Antibody Fv mutations against an S24/S26 family peptidase

The target is an S24/S26 family peptidase, or possibly one domain of it, from a Candidatus Saccharibacteria bacterium.

Target sequence: MKSQRFSGLPKKAKEAHIFIVRRVVGRSMYPKLSPGQILLASPLFKRLRPGQVVIVNHHGKEKVKRIERIEKGHIFVVGDNLLASTDSRHFGWLRQADVVARVYWPKLTK

Starting Fv: VH: QVQLQESGPGLVKPSQTLSLTCSFSGFSLSNSSYDMGWIRQPSGKGLEWLAHISYFDTKYYNPSLKSRLTISKDTSKNQVSLKITSVTAADTAVYFCARLQFRRAAITDWGQGTLVTVSS VL: DIQMTQSTSSLSASVGDRVTITCRASQDISIYLSWYQQKPGKAVKLLIYYARKLQSGVPSRFSGSGSGTDYTLTISSLQQEDFATYFCLQSYDDSLTFGQGTKLEIK

The two are predicted to dock like this:
């Protein structure tokens, strides 16, 4: 199962309490996120800030990364495992619209 | 192939504005993979970062000097510039242009530096 | 503000020696640490990035190590051209902070 949600939550766009469940693949956020670990994230986030962990869509693939910079509607995302991560250092800036969800659990302070 | 060339006044009087320009070749500012910036070194002393500017024109300044610094760029001329207002003898230094590459999180390219002396 | 400390300001050594230069950060900088070589009359040169990655064109006698707050640059067999001043730099936050430098001199 790729996703886990509470049934009965409002399904309209911009619902404040919609959470999605994702399983970590790869080691780009290791050791704070291990392969196979569960994340809770929400597509209903208000304002993105540097230091937050997000799920982004890059070329049709979801990737979990940390926001390093936000400039002019763009984000620069980097994996915490700097030597094992392929991220904005390699493929450049993403638009904020490429953010699928903000990760709320586990708590991931930089 | 990458070249950075600083140009400055050589001598500036106290209280005036110091203006520096870096002209470069071998790359273009239309690439969002790096920042351009300025570092200085007083004679016999360590290196001090002053400022850098991103592709999106976001400006980052050394907090201790922020009120006196202005960084800008001209993409069509392949130039980045720095102004320092209200200079004193403490601003006498060699000034370096620098390119910070995101892939390495490091300064990969430095100019040779230009000496600026603040003296009456 | 992140402070970088190179506790040794000057170091004397002979050609062929193994030399170690240290750099300490005031907080964890997660290997956002690079090493530079400065010689009079020459442009400053990047040696090591991400604490331990060798920059292209830098001789393999240079190596870096460390994590967290403590980092080292090692020259395994000192050559005549290696006498210079060496700086570390943190790039962890939006402010760039250099160590004070370590001057490597001929004994």
């Amino acid at each position: 199962m790729k996703s886990q949600r509470f049934s009965g939550l409002p399904k309209k766009a911009k619902e404040a309490h919609i959470f999605i469940v994702r399983r970590v693949v790869g080691r780009s956020m290791y050791p704070k996120l291990s392969p196979g670990q569960i994340l809770l994230a929400s597509p209903l986030f208000k304002r993105l800030r540097p230091g937050q962990v997000v799920i982004v869509n890059h070329h049709g693939k979801e990737k979990v990364k940390r926001i390093e910079r936000i400039e002019k509607g763009h984000i620069f995302v980097v994996g915490d495992n700097l030597l094992a991560s392929t991220d904005s250092r390699h493929f450049g800036w993403l638009r904020q619209a490429d953010v699928v969800a903000r990760v709320y659990w586990p708590k991931l302070t930089k | 192939q990458v070249q950075l060339q600083e140009s400055g006044p050589g001598l500036v009087k106290p209280s005036q504005t110091l203006s520096l320009t870096c002209s470069f070749s071998g790359f273009s500012l239309s690439n969002s993979s790096y920042d351009m910036g300025w570092i200085r070194q007083p004679s016999g002393k360590g290196l001090e970062w002053l400022a850098h500017i991103s592709y999106f024109d976001t400006k980052y300044y050394n907090p201790s000097l922020k009120s006196r610094l202005t960084i800008s760029k001209d993409t069509s001329k392949n130039q980045v510039s720095l102004k320092i207002t209200s200079v004193t003898a403490a601003d006498t230094a060699v000034y370096f242009c620098a390119r910070l590459q995101f892939r390495r999180a490091a300064i990969t390219d430095w100019g040779q530096g230009t000496l600026v002396t603040v003296s009456s | 503000d992140i402070q970088m400390t190179q506790s040794t300001s000057s170091l004397s050594a002979s050609v062929g020696d193994r030399v170690t230069i240290t750099c300490r950060a005031s907080q964890d900088i997660s290997i956002y640490l690079s090493w530079y070589q400065q010689k009079p009359g020459k442009a400053v040169k990047l040696l090591i990035y991400y604490a331990r990655k060798l920059q292209s064109g830098v001789p393999s006698r240079f190596s870096g190590s460390g994590s967290g707050t403590d980092y080292t640059l090692t020259i395994s067999s000192l050559q005549q051209e290696d006498f210079a001043t060496y700086f570390c730099l943190q790039s962890y936050d939006d402010s760039l902070t250099f160590g004070q430098g370590t001057k490597l001199e001929i004994k």

Numbering is sequential along each chain and follows no antibody scheme. The site on the target combines a charged strand (Glu68, Arg69, Glu71), the aromatic residues Phe76 and Trp93, a loop carrying Leu82 and Leu83, and a short helix around Arg89. Nothing here is measured: structures and outcomes alike are computed predictions. Each variant is built on and compared with the reference, meaning the best design so far.

Variant 1. With heavy-chain Thr58→Ser + light-chain Tyr32→Phe, the complex is predicted to form far less readily. In the reference, the threonine hydrogen-bonds to and lies against target Glu71, while the tyrosine bonds to target Glu68 and touches Leu82. Serine lacks a methyl group and phenylalanine a hydroxyl. Either loss could matter, but the variant has no reliable placement to inspect.

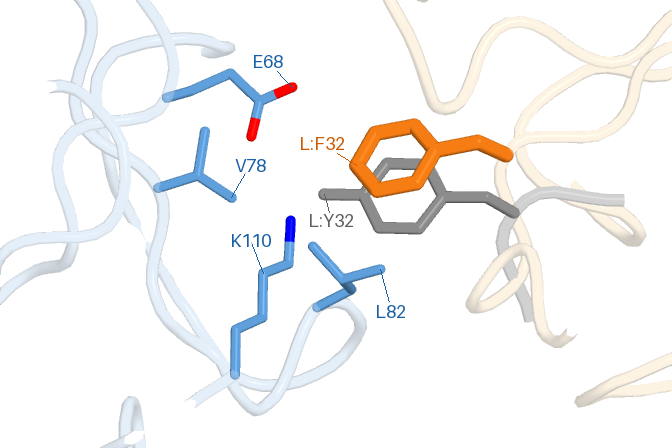
Light-chain Tyr32→Phe, with the old side chain in gray, the new one in orange, and target Glu68, Val78, Leu82 and Lys110 in blue. Here and below, any dashes link polar atoms that lie close in one sampled model; the text follows the consensus of the predictions, so the two can differ.

Variant 2. The heavy-chain Phe56→Leu + Thr58→Glu mutant looks like a large step backward in the prediction, with no dependable binding mode. The phenylalanine normally spans target Glu71, Lys72, His74 and Trp93. Leucine probably covers less of that surface, and the new glutamate may repel target Glu71.

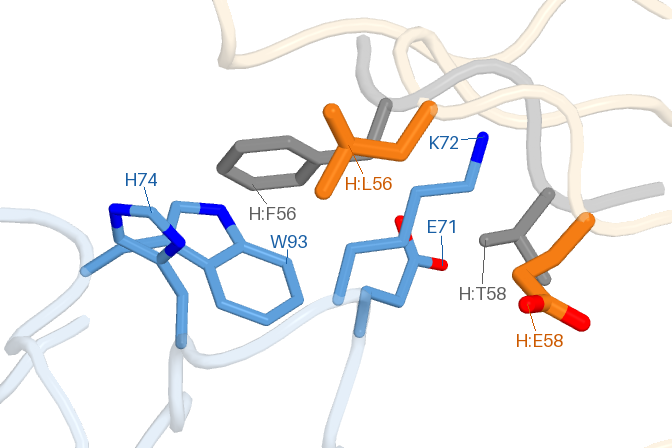
Heavy-chain Phe56→Leu + Thr58→Glu beside target Glu71, Lys72, His74 and Trp93.

Variant 3. If heavy-chain Ser54→Thr + light-chain Ile31→Leu is made, the Fv is expected to bind worse. The leucine still meets target Leu82 and Leu83, but the threonine trades serine's hydrogen bond to target Glu71 for contact with Arg69. Heavy-chain Tyr60 loses its interactions with both of those residues. Despite some new packing elsewhere, a disturbed network around target Glu71 is the likely cost.

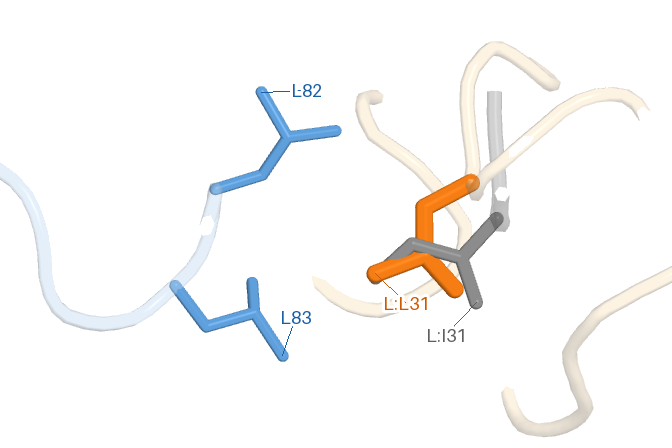
Light-chain Ile31→Leu with target Leu82 and Leu83.

Variant 4. In modelled binding, heavy-chain Asp35→Ala + light-chain Tyr92→Ile falls far short of the reference, and its position on the target is uncertain. Alanine cannot keep the aspartate's salt bridge to target Arg69, and isoleucine replaces the residue resting on target Lys110. The missing charge is a plausible cause, though it is not tested alone.

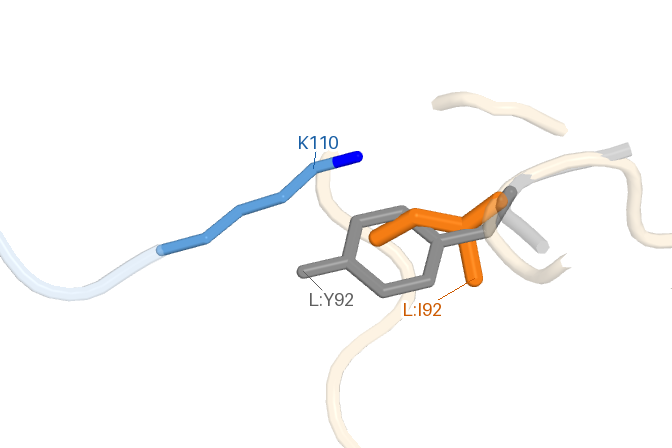
Light-chain Tyr92→Ile near target Lys110, overlaid on the reference pose.

Variant 5. For light-chain Tyr32→Lys + Tyr50→Phe, the predicted change in binding is a large decrease. Both tyrosines touch target Leu82, and they hydrogen-bond to target Glu68 and Arg89, respectively. Lysine could in principle pair with the glutamate, but no trustworthy complex emerges to support that.

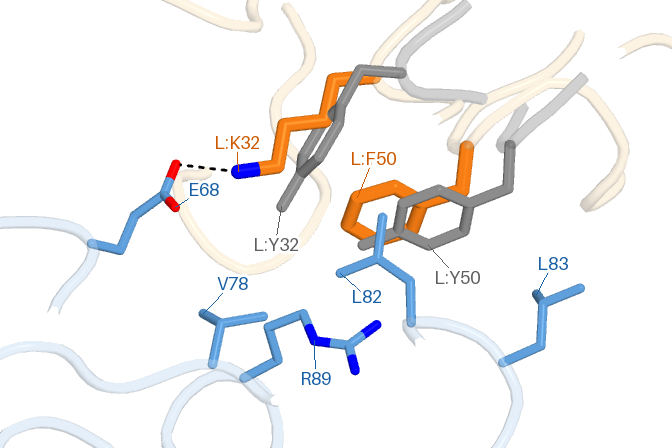
Light-chain Tyr32→Lys + Tyr50→Phe with target Glu68, Leu82, Leu83 and Arg89.

Variant 6. Assessed for binding, heavy-chain Arg103→Leu + light-chain Tyr32→Phe is predicted to hold far less strongly than the reference. The arginine only grazes target Arg89 and His90, while the phenylalanine again lacks the hydroxyl that bonds to target Glu68. Neither variant with this phenylalanine docks convincingly, which suggests, without proving, that the hydroxyl matters.

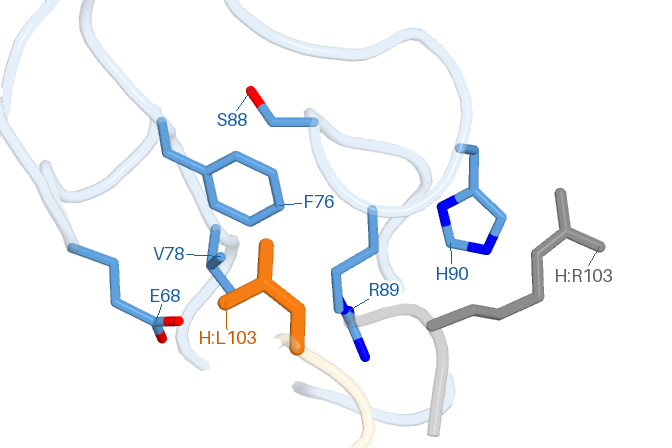
Heavy-chain Arg103→Leu near target Phe76, Arg89 and His90, overlaid on the reference pose.

Variant 7. Upon heavy-chain Tyr60→Asn + Phe102→Trp, the modelled complex forms far less readily, and its geometry is unresolved. Asparagine may be too short to reach target Arg69 and Glu71 as the tyrosine does. Tryptophan may crowd the space that phenylalanine occupies among target Arg69, Phe76 and Trp93.

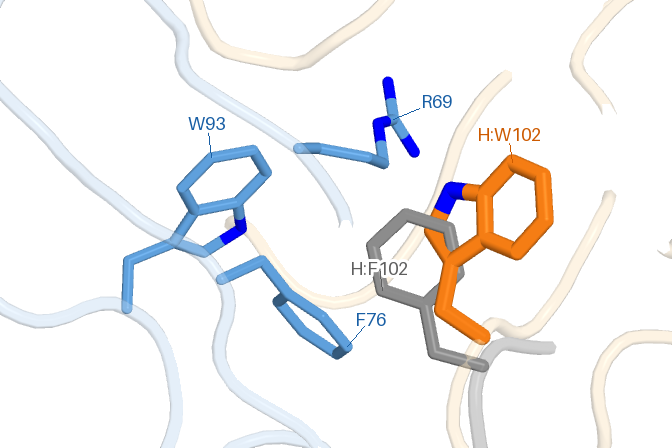
Heavy-chain Phe102→Trp with target Arg69, Phe76 and Trp93.

Variant 8. The heavy-chain Ser32→Pro + Phe102→Leu mutant looks like an improvement in the prediction. Proline keeps the backbone hydrogen bond to target Trp93 and adds nonpolar contact with it, while leucine reaches the same target Arg69, Phe76 and Trp93 with less bulk. Elsewhere, heavy-chain Arg103 settles against target Arg89, though heavy-chain Thr58 and light-chain Tyr50 lose hydrogen bonds. Better packing may outweigh those losses. Both mutations enter the reference.

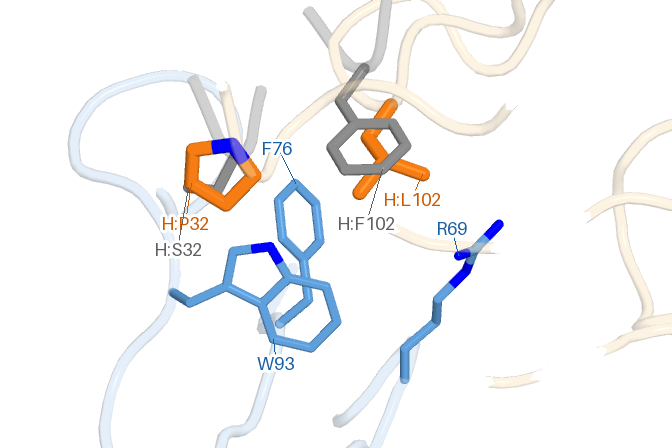
Heavy-chain Ser32→Pro + Phe102→Leu with target Arg69, Phe76 and Trp93.

Variant 9. If heavy-chain Thr58→Tyr + Arg103→Ile is made, the Fv is expected to bind better. Tyrosine lies against target Glu71, as threonine does, and isoleucine stays on target Arg89 while giving up a hydrogen bond to its backbone. The larger ring may bury more surface, but the contacts do not clearly explain the gain. Both mutations are carried forward.

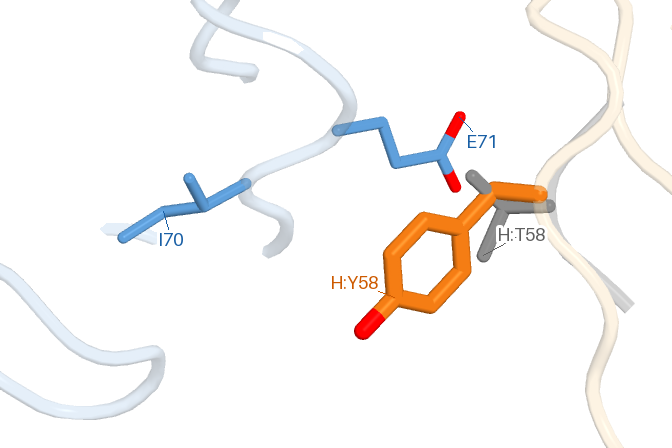
Heavy-chain Thr58→Tyr beside target Ile70 and Glu71.

Variant 10. The heavy-chain Ser54→Asp + light-chain Tyr50→Arg variant's computed binding greatly underperforms the reference. The serine hydrogen-bonds to target Glu71, and the tyrosine rests on target Leu82 and Arg89. Each replacement would bring like charges together, so repulsion is a reasonable inference, although there is no credible structure to check.

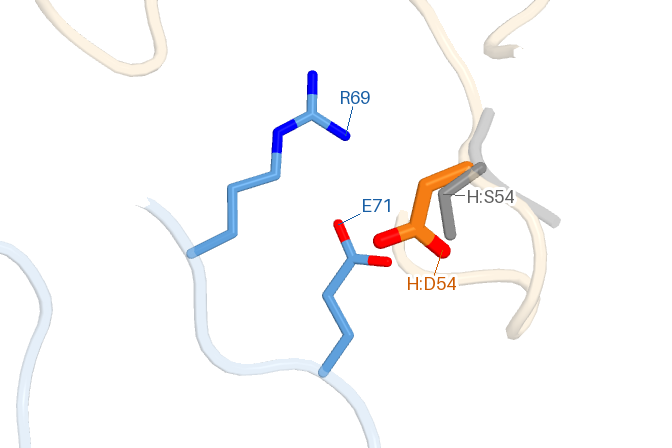
Heavy-chain Ser54→Asp near target Arg69 and Glu71, overlaid on the reference pose.

Variant 11. For heavy-chain Tyr60→Asp + light-chain Arg52→Ala, predicted binding shows a steep decrease, with no settled arrangement. Aspartate puts a negative charge where tyrosine bonds to target Glu71 and leans on Arg69. Alanine is probably too small to keep the arginine's contact with target Leu83.

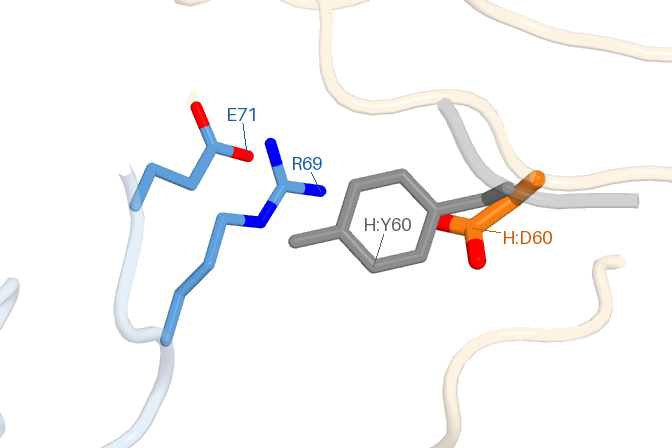
Heavy-chain Tyr60→Asp with target Arg69 and Glu71.

Variant 12. When heavy-chain Pro32→Ile + Phe56→His is assessed, its modelled binding is far weaker than the reference's. Isoleucine touches target Trp93 but lacks the backbone hydrogen bond. Histidine bonds to target Glu71 and meets Lys72, yet leaves His74 and Trp93. Both changes remove an interaction with that tryptophan, which may account for the drop.

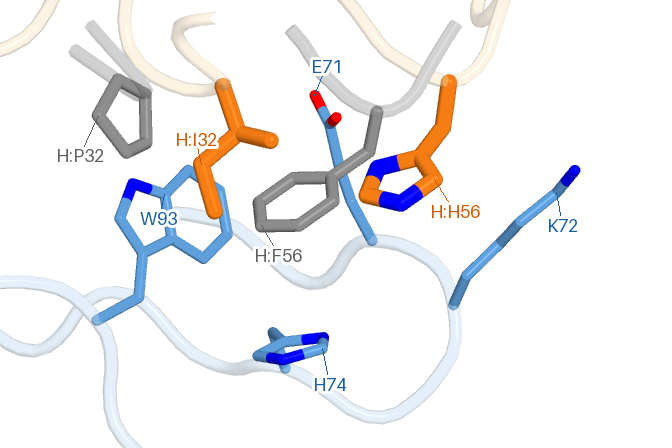
Heavy-chain Pro32→Ile + Phe56→His with target Glu71, Lys72, His74 and Trp93.

Variant 13. With heavy-chain Asp35→Tyr + Leu102→Met, the complex is predicted to form much less readily. Tyrosine cannot make the salt bridge to target Arg69, and flexible methionine may fit target Phe76 and Trp93 less snugly than leucine. The placement is too uncertain to assign new contacts.

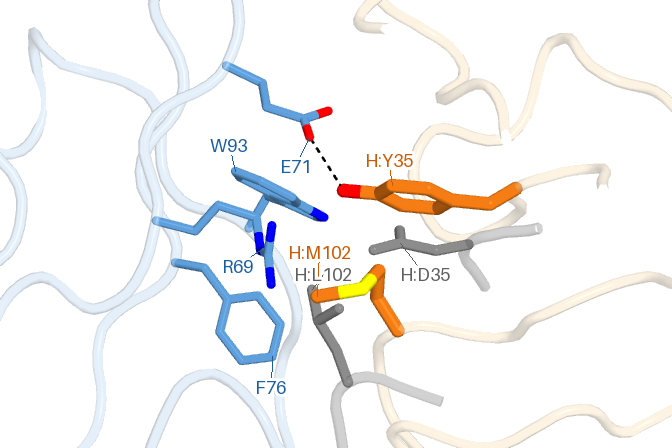
Heavy-chain Asp35→Tyr + Leu102→Met with target Arg69, Glu71, Phe76 and Trp93.

Variant 14. The heavy-chain Phe56→Met + light-chain Arg52→Leu mutant looks like a major setback in the prediction. Leucine preserves the contact with target Leu83. Methionine lies along target Glu71, Lys72 and His74 but, like histidine before it, misses Trp93. The phenyl ring seems better shaped to bridge this surface.

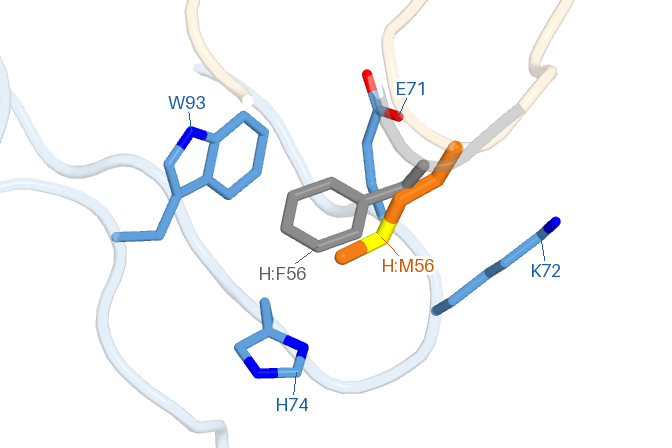
Heavy-chain Phe56→Met with target Glu71, Lys72, His74 and Trp93.

Variant 15. If heavy-chain Pro32→Ser + Asp35→Gly is made, the Fv is expected to bind far worse, and it finds no reliable orientation. Serine supports the backbone bond to target Trp93 in the starting design. Suspicion therefore falls more on glycine, which removes the salt bridge to target Arg69 and may loosen the heavy-chain loop.

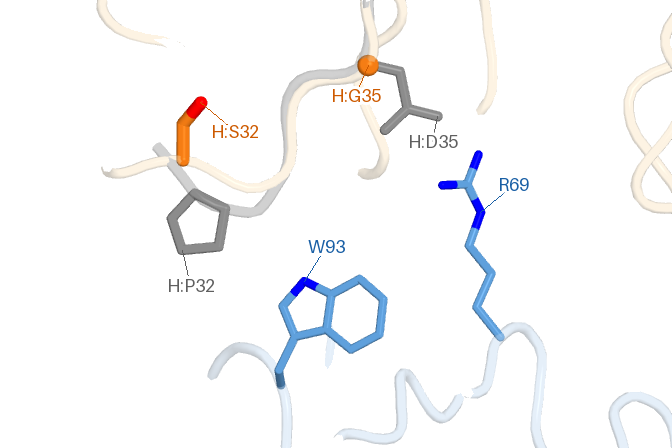
Heavy-chain Pro32→Ser + Asp35→Gly near target Arg69 and Trp93, overlaid on the reference pose.

Variant 16. In computed binding, heavy-chain Asp57→Ser + light-chain Tyr32→Ala trails the reference by a wide margin. Neither new residue keeps a consistent contact. The aspartate only brushes target Lys72, whereas the tyrosine bonds to target Glu68 and covers both it and Leu82, so the tyrosine is probably the greater loss.

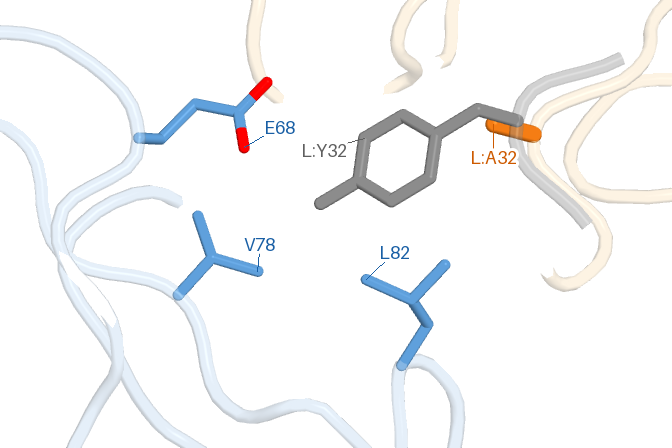
Light-chain Tyr32→Ala with target Glu68, Val78 and Leu82.

Variant 17. For heavy-chain Ser33→Tyr + Ile103→Arg, the predicted change in binding is an increase. Where serine hardly reaches target Trp93, tyrosine sits against target Phe76, Arg89 and Gly92 and hydrogen-bonds to the backbones of Ser88 and Gly92. The restored arginine regains its bond to the backbone of target Arg89. The tyrosine appears to fill unused space, but either mutation may contribute, and both join the reference.

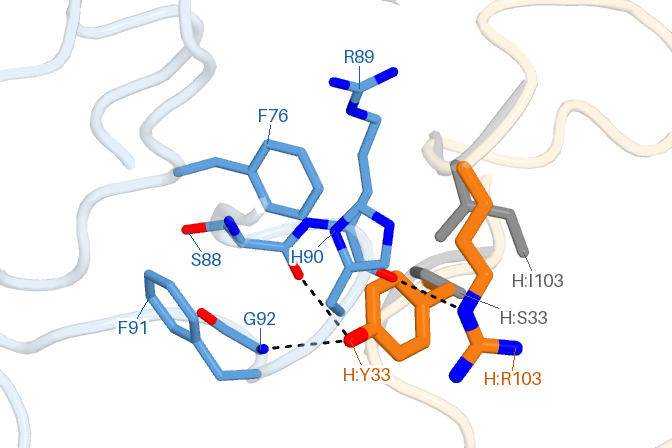
Heavy-chain Ser33→Tyr + Ile103→Arg with target Phe76, Ser88, Arg89 and Gly92.

Variant 18. Assessed for binding, heavy-chain Asp35→Arg + light-chain Tyr32→Arg is predicted to hold less strongly than the reference. The heavy-chain arginine forms a salt bridge with target Glu71 but sits near Arg69, the aspartate's former partner. The light-chain arginine pairs with target Glu68 but approaches Lys110 and lacks the tyrosine's contact with Leu82. Repulsion and lost packing probably outweigh the new bridges.

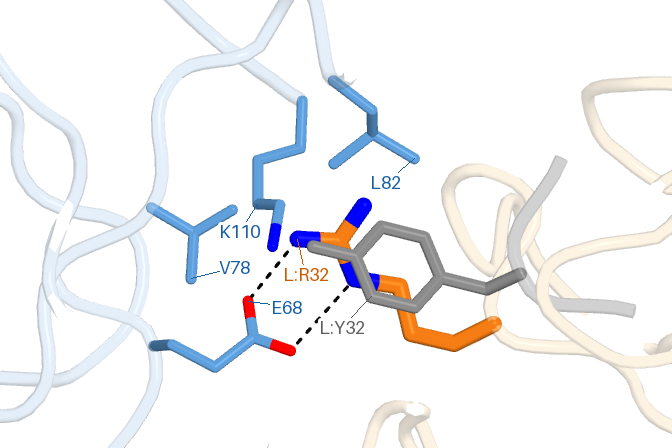
Light-chain Tyr32→Arg with target Glu68, Val78, Leu82 and Lys110.

The best design overall is variant 17, which has a confidently modelled interface and is predicted to bind far better than the start. It carries heavy-chain Ser32→Pro + Ser33→Tyr + Thr58→Tyr + Phe102→Leu, with the light chain unchanged.

Final Fv: VH: QVQLQESGPGLVKPSQTLSLTCSFSGFSLSNPYYDMGWIRQPSGKGLEWLAHISYFDYKYYNPSLKSRLTISKDTSKNQVSLKITSVTAADTAVYFCARLQLRRAAITDWGQGTLVTVSS VL: DIQMTQSTSSLSASVGDRVTITCRASQDISIYLSWYQQKPGKAVKLLIYYARKLQSGVPSRFSGSGSGTDYTLTISSLQQEDFATYFCLQSYDDSLTFGQGTKLEIK

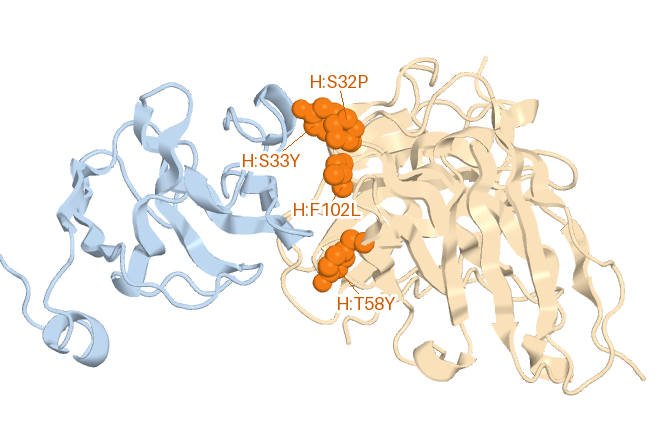
The final complex, with the target in pale blue, the Fv in pale orange and side chains that differ from the start as orange spheres.

Because the mutations come in pairs, preferences at single positions are inferences. Along the target's charged strand, the predictions favor heavy-chain Asp35 opposite Arg69, the hydroxyls of heavy-chain Ser54 and Tyr60 opposite Glu71, and light-chain Tyr32 opposite Glu68, with heavy-chain Tyr58 providing packing.

Around target Phe76 and Trp93, they favor closely fitting nonpolar side chains on the heavy chain: proline at 32, a phenyl ring at 56 and leucine at 102. Heavy-chain Tyr33 offers both a ring and a hydroxyl toward the target's helix, where heavy-chain Arg103 bonds to the backbone, although isoleucine also appears workable at 103. Light-chain Ile31, Tyr50, Arg52 and Lys53 cover the target's leucine loop.

The predictions argue against losing the salt bridge to target Arg69, giving up contact with target Trp93, replacing light-chain Tyr32 or adding acidic residues beside target Glu71. New charges need particular care, because acidic and basic residues lie so close together on this target that a side chain attracted to one can be repelled by its neighbor.